Q: The target is a globin domain-containing protein from Neoheterodontei, with this sequence: MGCAASSSALAGDDKELQQYVSPDDIRIVQESWSLVQHDMAMLGLGIFKRLFAQNKDLKKLFYHKLQCPGMTLENVEHLNFDDQKMMTHGMVVMETLGAAVECLHNSEQLTVLLIGIGERHVMYGVSREMVPRLWPAVTAIFEDYLGDQYSSRVEEAWERVFGYIGSKVMEGIDRWSKGNTNTSP

The starting design is a 92-residue minibinder: MTEFERFMRDFRRFFPEVLEAAKENGVELTPDSERLLRVFVANFVLDASPHREYQEATGIFRPVPSYFDLPDATIILWLVESGELRVAVRLK

Computed backbone of the complex, before any changes:
Amino acid sequence: MGCAASSSALAGDDKELQQYVSPDDIRIVQESWSLVQHDMAMLGLGIFKRLFAQNKDLKKLFYHKLQCPGMTLENVEHLNFDDQKMMTHGMVVMETLGAAVECLHNSEQLTVLLIGIGERHVMYGVSREMVPRLWPAVTAIFEDYLGDQYSSRVEEAWERVFGYIGSKVMEGIDRWSKGNTNTSP
Amino acid sequence: MTEFERFMRDFRRFFPEVLEAAKENGVELTPDSERLLRVFVANFVLDASPHREYQEATGIFRPVPSYFDLPDATIILWLVESGELRVAVRLK
Repeated sequence: MGCAASSSALAGDDKELQQYVSPDDIRIVQESWSLVQHDMAMLGLGIFKRLFAQNKDLKKLFYHKLQCPGMTLENVEHLNFDDQKMMTHGMVVMETLGAAVECLHNSEQLTVLLIGIGERHVMYGVSREMVPRLWPAVTAIFEDYLGDQYSSRVEEAWERVFGYIGSKVMEGIDRWSKGNTNTSP
Repeated sequence: MTEFERFMRDFRRFFPEVLEAAKENGVELTPDSERLLRVFVANFVLDASPHREYQEATGIFRPVPSYFDLPDATIILWLVESGELRVAVRLK
């Protein structure tokens, strides 16, 4: 009953969040976020360029969805990727990371938003296993930008926060998939 | 105008309109819920861009409402054919 039971009883609001992050982790990511938020568009572009360089299969999915009518998987292999589209999508990813970081103390409503984001991504062809692939791109870009201010402790805190964010996005993907196969009144 | 510049213009215009509509309809936003609403609006603007491109290419307009759920309300966003934002608030 000891430490595990005590951990699961914390405040009653943030049980799942506290499986991923400590109060110190939250403070550290919020402080380092204050340093990166001034260059969100360029950092977002860099994240997506690295993501697609390391995961060429994801590039196809980026153009598969209904947002690009008339485009098919067969066509995406010949399409020159537009920096403007990556910068735009990367900006939204950075906005999402920033809000998540600043709302870690209110994890219930943050969780609802993140689950919704996950649900929406299923129609774009994103599967749950693809979600963790973003982290290597994020941490590499943060390291390049922050230099010595991106210590191993800062990276560790961001990895835990990203683990939480990713788990809720994956939960949304899972819910959408099960909801479509489990028709309920 | 570039795609990024259009996104930023629309986002910077739409977010204050959504905030004002929410407050005018009695929605109490905490700093955290306001931050989350900001992300919701950013995603809405991002999703609106390919719909606009489709409409320009085909002449076909289809409104697609988006729902932001709060404990005490739902904020609903959609675009009309002119590209203007509409906001509705459904109290719970």

How does it sit on the target?

A: The binder's first helix lays Phe4, Phe7 and Met8 against a helical stretch around target Thr88, Met91 and Val92. Its second helix contributes nonpolar Leu36, Val39 and Leu46, plus salt bridges such as Asp47 to target Arg120. All structures and outcomes here are computed, not measured, with each effect judged by comparing predicted interfaces.

Q: Binder Phe7 and Leu46 both touch target Thr88 and Val92, and Leu46 also meets target His89. How does p.Phe7Asp/p.Leu46Ile rate for binding?

A: Very harmful, the prediction says. Asp7 loses target Val92, and Ile46 loses target Thr88. Putting a carboxylate on a largely nonpolar patch is probably costly, though the two effects cannot be separated.

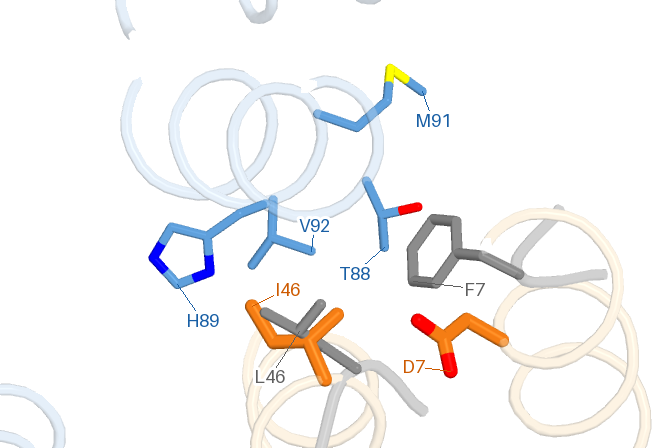
Binder p.Phe7Asp/p.Leu46Ile, with old side chains gray, new ones orange, and target Thr88, His89, Met91 and Val92 blue. Dashes in these pictures mark polar contacts in a single prediction; the text goes by what most predictions agree on, which may be fewer bonds.

Q: Is p.Phe7Ile alone, at that same Thr88 and Val92 patch of the target, expected to enhance or reduce affinity?

A: It is expected to reduce it. Ile7 only grazes target Thr88, and the binder shifts. Being hydrophobic seems insufficient here without the ring's reach.

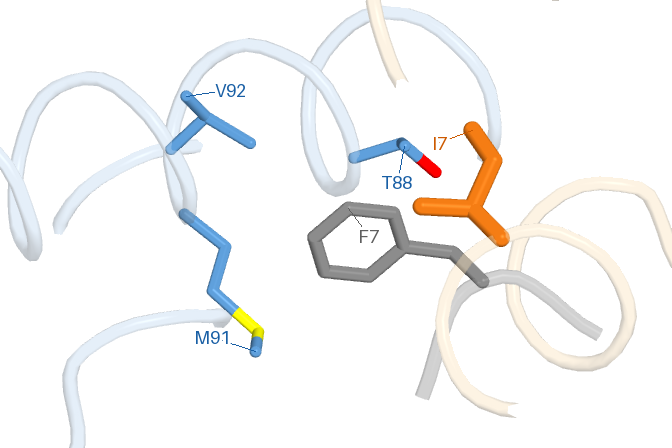
Binder p.Phe7Ile beside target Thr88, Met91 and Val92.

Q: Should I prioritize p.Phe7Leu/p.Leu46Gly, which again replaces both side chains resting on target Thr88 and Val92?

A: No, predicted binding falls sharply. Leu7 keeps only target Thr88, and Gly46 makes no consistent contact. Together they probably leave target Val92 poorly covered.

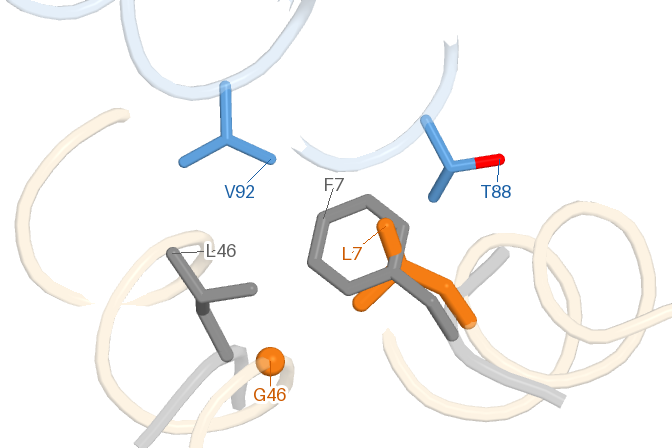
Binder p.Phe7Leu/p.Leu46Gly near target Thr88 and Val92, with the old binder overlaid on the new pose.

Q: On the binder's first strand, Asp69 and Leu70 only brush target Gln109. Is binding lost with p.Asp69Leu/p.Leu70Arg?

A: No, a gain is predicted, and this candidate becomes the working design. Leu69 settles against target Val112, while Arg70 stays marginal. The new hydrophobic contact is a plausible cause, but neither substitution is isolated, and binder Asn43 also gains a hydrogen bond to target Thr96.

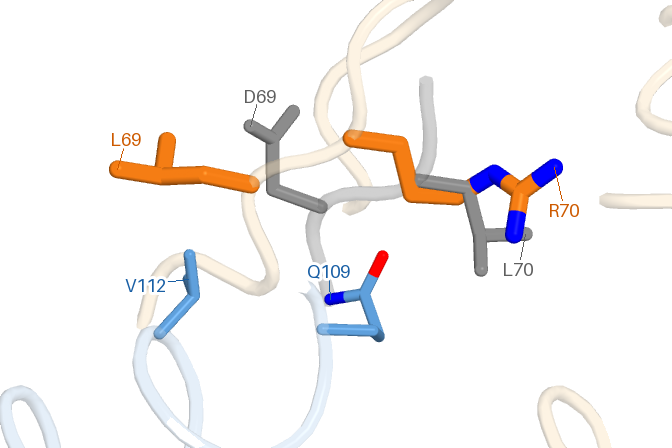
Binder p.Asp69Leu/p.Leu70Arg beside target Gln109 and Val112.

Q: Pro50, in the binder's second helix, lies against target Leu66 and Tyr124. Is the effect of p.Pro50Ala on affinity positive, negative or null?

A: About null, as modelled, so it is not kept. Ala50 retains just a faint contact with target Leu66, suggesting that the proline's packing adds little.

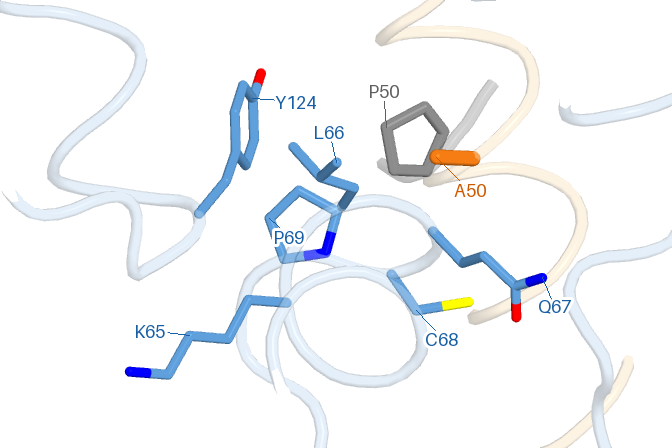
Binder p.Pro50Ala near target Lys65 through Pro69 and Tyr124.

Q: Binder Phe4 touches target Met87 and Met91, while Leu46 covers target Thr88, His89 and Val92. Does p.Phe4Leu/p.Leu46Glu tend to improve or spoil binding?

A: It seems to do neither in the prediction, and the working design stands. Leu4 keeps the ring's contacts. Glu46 still reaches target Val92, and adds a salt bridge to target Lys65 and a hydrogen bond to target His89, which may offset the loss of leucine.

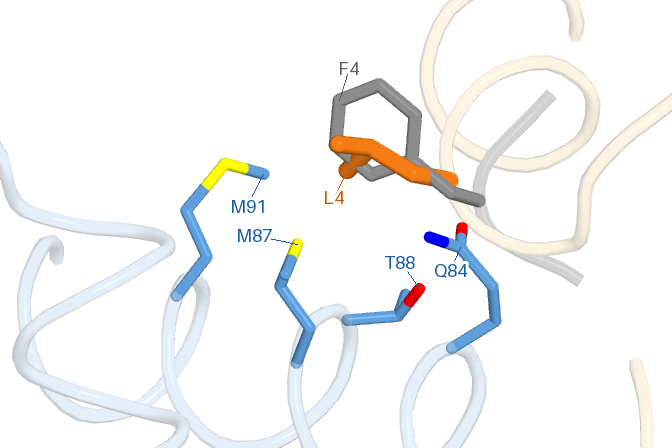
Binder p.Phe4Leu among target Gln84, Met87, Thr88 and Met91.

Q: Binder Leu36 nestles among target Cys103, Gln109 and Leu110, and Leu69 meets target Val112. How would you rate p.Leu36Arg/p.Leu69Val?

A: Most likely harmful to predicted binding. Arg36 hydrogen-bonds to target Gln109 and moves onto target Val112 and Leu113, Val69 loses steady contact, and the pose changes. Arginine may fit leucine's niche poorly, or valine may fail to reach the target.

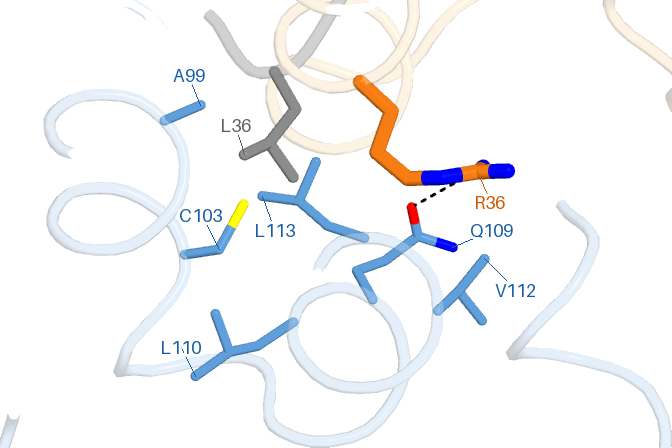
Binder p.Leu36Arg near target Cys103, Gln109, Leu110, Val112 and Leu113.

Q: With p.Phe4Gly, the binder gives up its ring on target Met87 and Met91. Is that expected to enhance or reduce affinity?

A: Neither is expected, and Phe4 stays. Gly4 merely skims target Thr88, so the ring apparently contributes less than its contacts suggest.

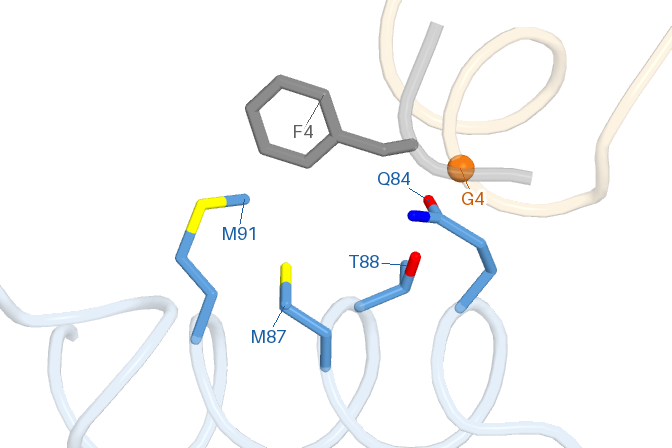
Binder p.Phe4Gly beside target Gln84, Met87, Thr88 and Met91.

Q: In the working design, Phe7 spans target Thr88, Met91 and Val92, while His51 grazes target Met123. Does p.Phe7Asp/p.His51Phe deserve priority?

A: No, computed binding drops steeply. Asp7 has no stable contact, Phe51 hardly reaches target Tyr124, and the binder moves. Both candidates with Asp7 fare very badly, which points to that shared substitution.

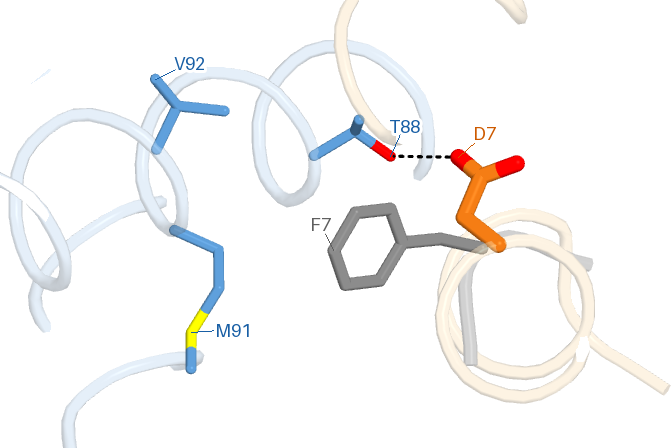
Binder p.Phe7Asp facing target Thr88, Met91 and Val92.

Q: Binder Leu46 sits on target Thr88, His89 and Val92, and Tyr54, farther along the helix, brushes target Pro69. Is binding lost with p.Leu46Asp/p.Tyr54Met?

A: Yes, predicted binding declines. Like Glu46, Asp46 bonds with target Lys65 and His89 and touches target Val92, while Met54 has no lasting contact. The shorter acid may offer less nonpolar surface, or losing Tyr54 may matter; the contacts do not settle it.

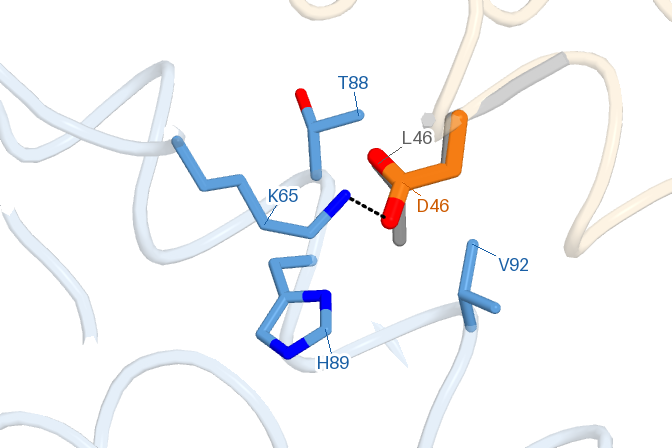
Binder p.Leu46Asp near target Lys65, Thr88, His89 and Val92.

Q: Returning to binder Phe4, on target Met87 and Met91, and that same Leu46, is the effect of p.Phe4Met/p.Leu46Thr positive, negative or null?

A: Essentially null in the prediction, so neither is carried forward. Met4 keeps both target methionines, and Thr46 retains only target Val92, which may be enough while binder Phe7 remains.

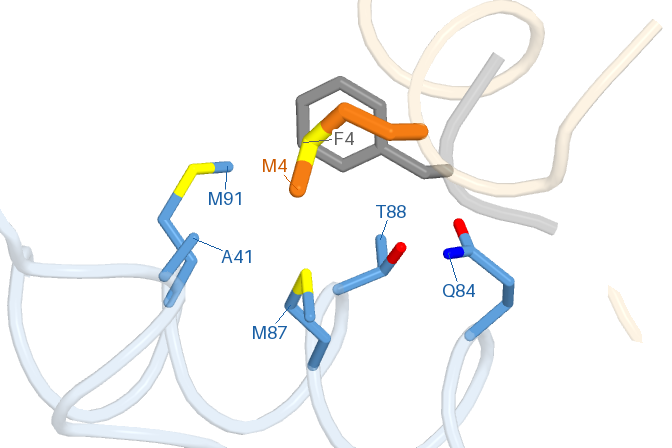
Binder p.Phe4Met among target Ala41, Gln84, Met87, Thr88 and Met91.

Q: Midway along the binder's second helix, Phe40 touches target Leu113, and Asn43 hydrogen-bonds to target Thr96 and contacts target Ile117. Does p.Phe40Tyr/p.Asn43Ser improve or spoil binding?

A: Modelled binding hardly changes, and the working design stays. Tyr40 adds contact with target Arg120, while the shorter Ser43 loses the hydrogen bond. Either both effects are small or they cancel.

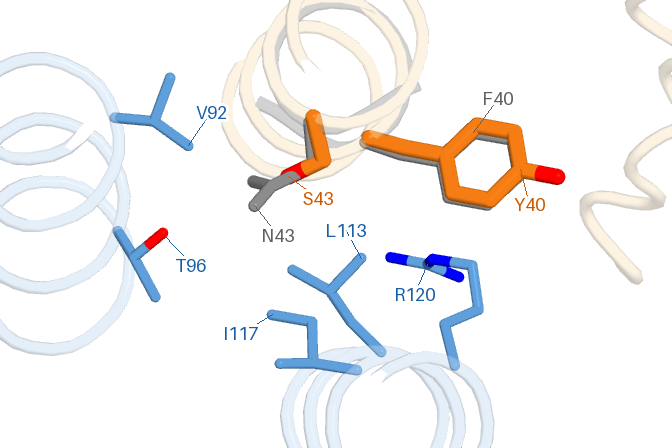
Binder p.Phe40Tyr/p.Asn43Ser beside target Val92, Thr96, Leu113, Ile117 and Arg120.

Q: Binder Asp47 forms a salt bridge with target Arg120 and a hydrogen bond with target Tyr124, and Leu69 rests on target Val112. How does p.Asp47Glu/p.Leu69Pro rate?

A: Beneficial, by prediction, and it becomes the working design. Glu47 keeps both bonds and now also lies against target Tyr124. Binder Pro69 holds target Val112, and neighbouring Phe68 gains target Leu113. Glutamate's extra length or proline's stiffer backbone could be responsible.

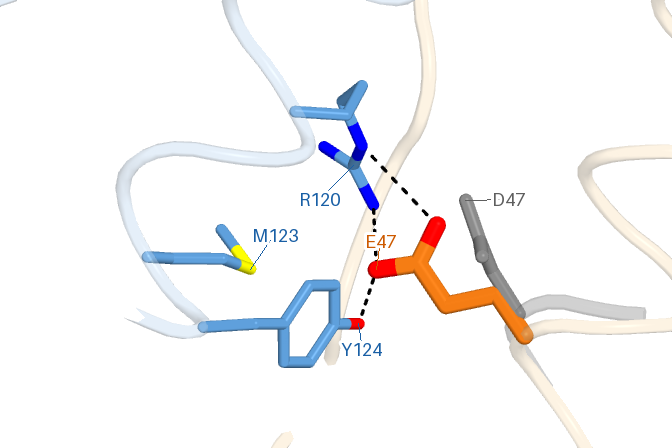
Binder p.Asp47Glu near target Arg120, Met123 and Tyr124.

Q: Binder Val39 now sits against target Thr96, Ala99 and Leu113. Is p.Val39Ala expected to enhance or reduce affinity?

A: It is expected to enhance it, and it joins the working design. Ala39 touches the target only lightly, but binder Arg35 gains salt bridges to target Glu95 and Glu102, plus a hydrogen bond to the Glu95 backbone. Less bulk may let the helix settle where the arginine can engage both acids.

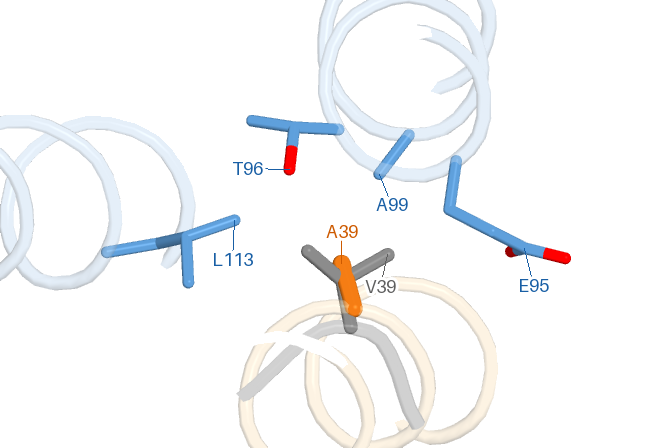
Binder p.Val39Ala facing target Glu95, Thr96, Ala99 and Leu113.

Q: Binder Phe40 now just skims target Leu113, while Glu47 bonds with target Arg120 and Tyr124. Should I prioritize p.Phe40Arg/p.Glu47Gln?

A: No, predicted binding falls. Arg40 lies on target Leu113, Gln47 trades the salt bridge for a hydrogen bond to target Arg120, and the binder's strand loses target Val112 and Leu113. The missing negative charge, or arginine disturbing the strand's contacts, could explain it.

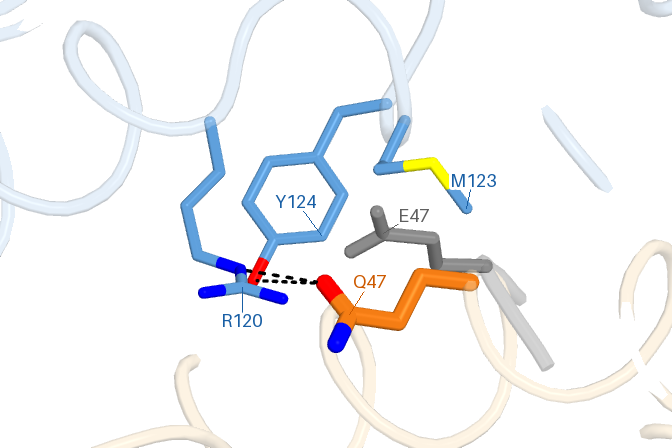
Binder p.Glu47Gln beside target Arg120, Met123 and Tyr124.

Q: Binder Phe7 still covers target Thr88 and Val92. Is binding lost with p.Phe7Asn?

A: Yes, the predicted decline is large. Asn7 keeps only target Thr88, and binder Glu47 loses target Tyr124. Every replacement for Phe7 misses target Val92, so the ring's reach probably anchors this side of the interface.

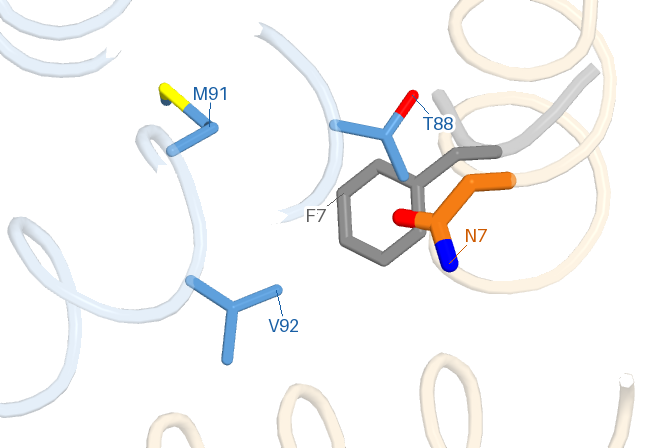
Binder p.Phe7Asn near target Thr88, Met91 and Val92.

Q: Which candidate comes out best overall?

A: The one carrying p.Val39Ala/p.Asp47Glu/p.Asp69Pro/p.Leu70Arg relative to the start. It ranks far above the starting design, with a confidently predicted interface. Its sequence is: MTEFERFMRDFRRFFPEVLEAAKENGVELTPDSERLLRAFVANFVLEASPHREYQEATGIFRPVPSYFPRPDATIILWLVESGELRVAVRLK

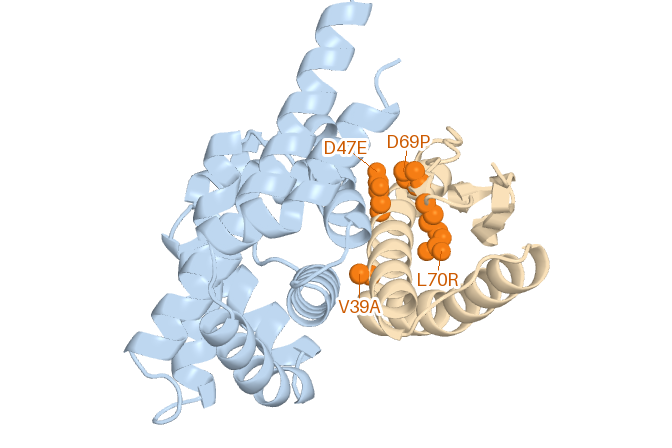
The whole final complex, with the target pale blue, the binder pale orange and side chains that differ from the start as orange spheres.

Q: What does this target want from a binder?

A: Most clearly, the predictions favor phenylalanine at binder position 7, over target Thr88 and Val92. They also favor a small alanine at 39, with Arg35 reaching target Glu95 and Glu102.

From paired substitutions, and so less certainly, they favor glutamate at binder position 47 for target Arg120 and Tyr124, leucine at 36 by target Cys103 and Leu110, and proline or leucine at 69 on target Val112, alongside binder Arg70. Binder position 46 accepts leucine, glutamate or threonine, each touching target Val92. Position 4 is permissive, and 50 tolerates alanine.

The predictions argue against smaller or polar replacements for Phe7 and, more tentatively, against arginine at 36 or 40, glycine or aspartate at 46, glutamine at 47 and valine at 69.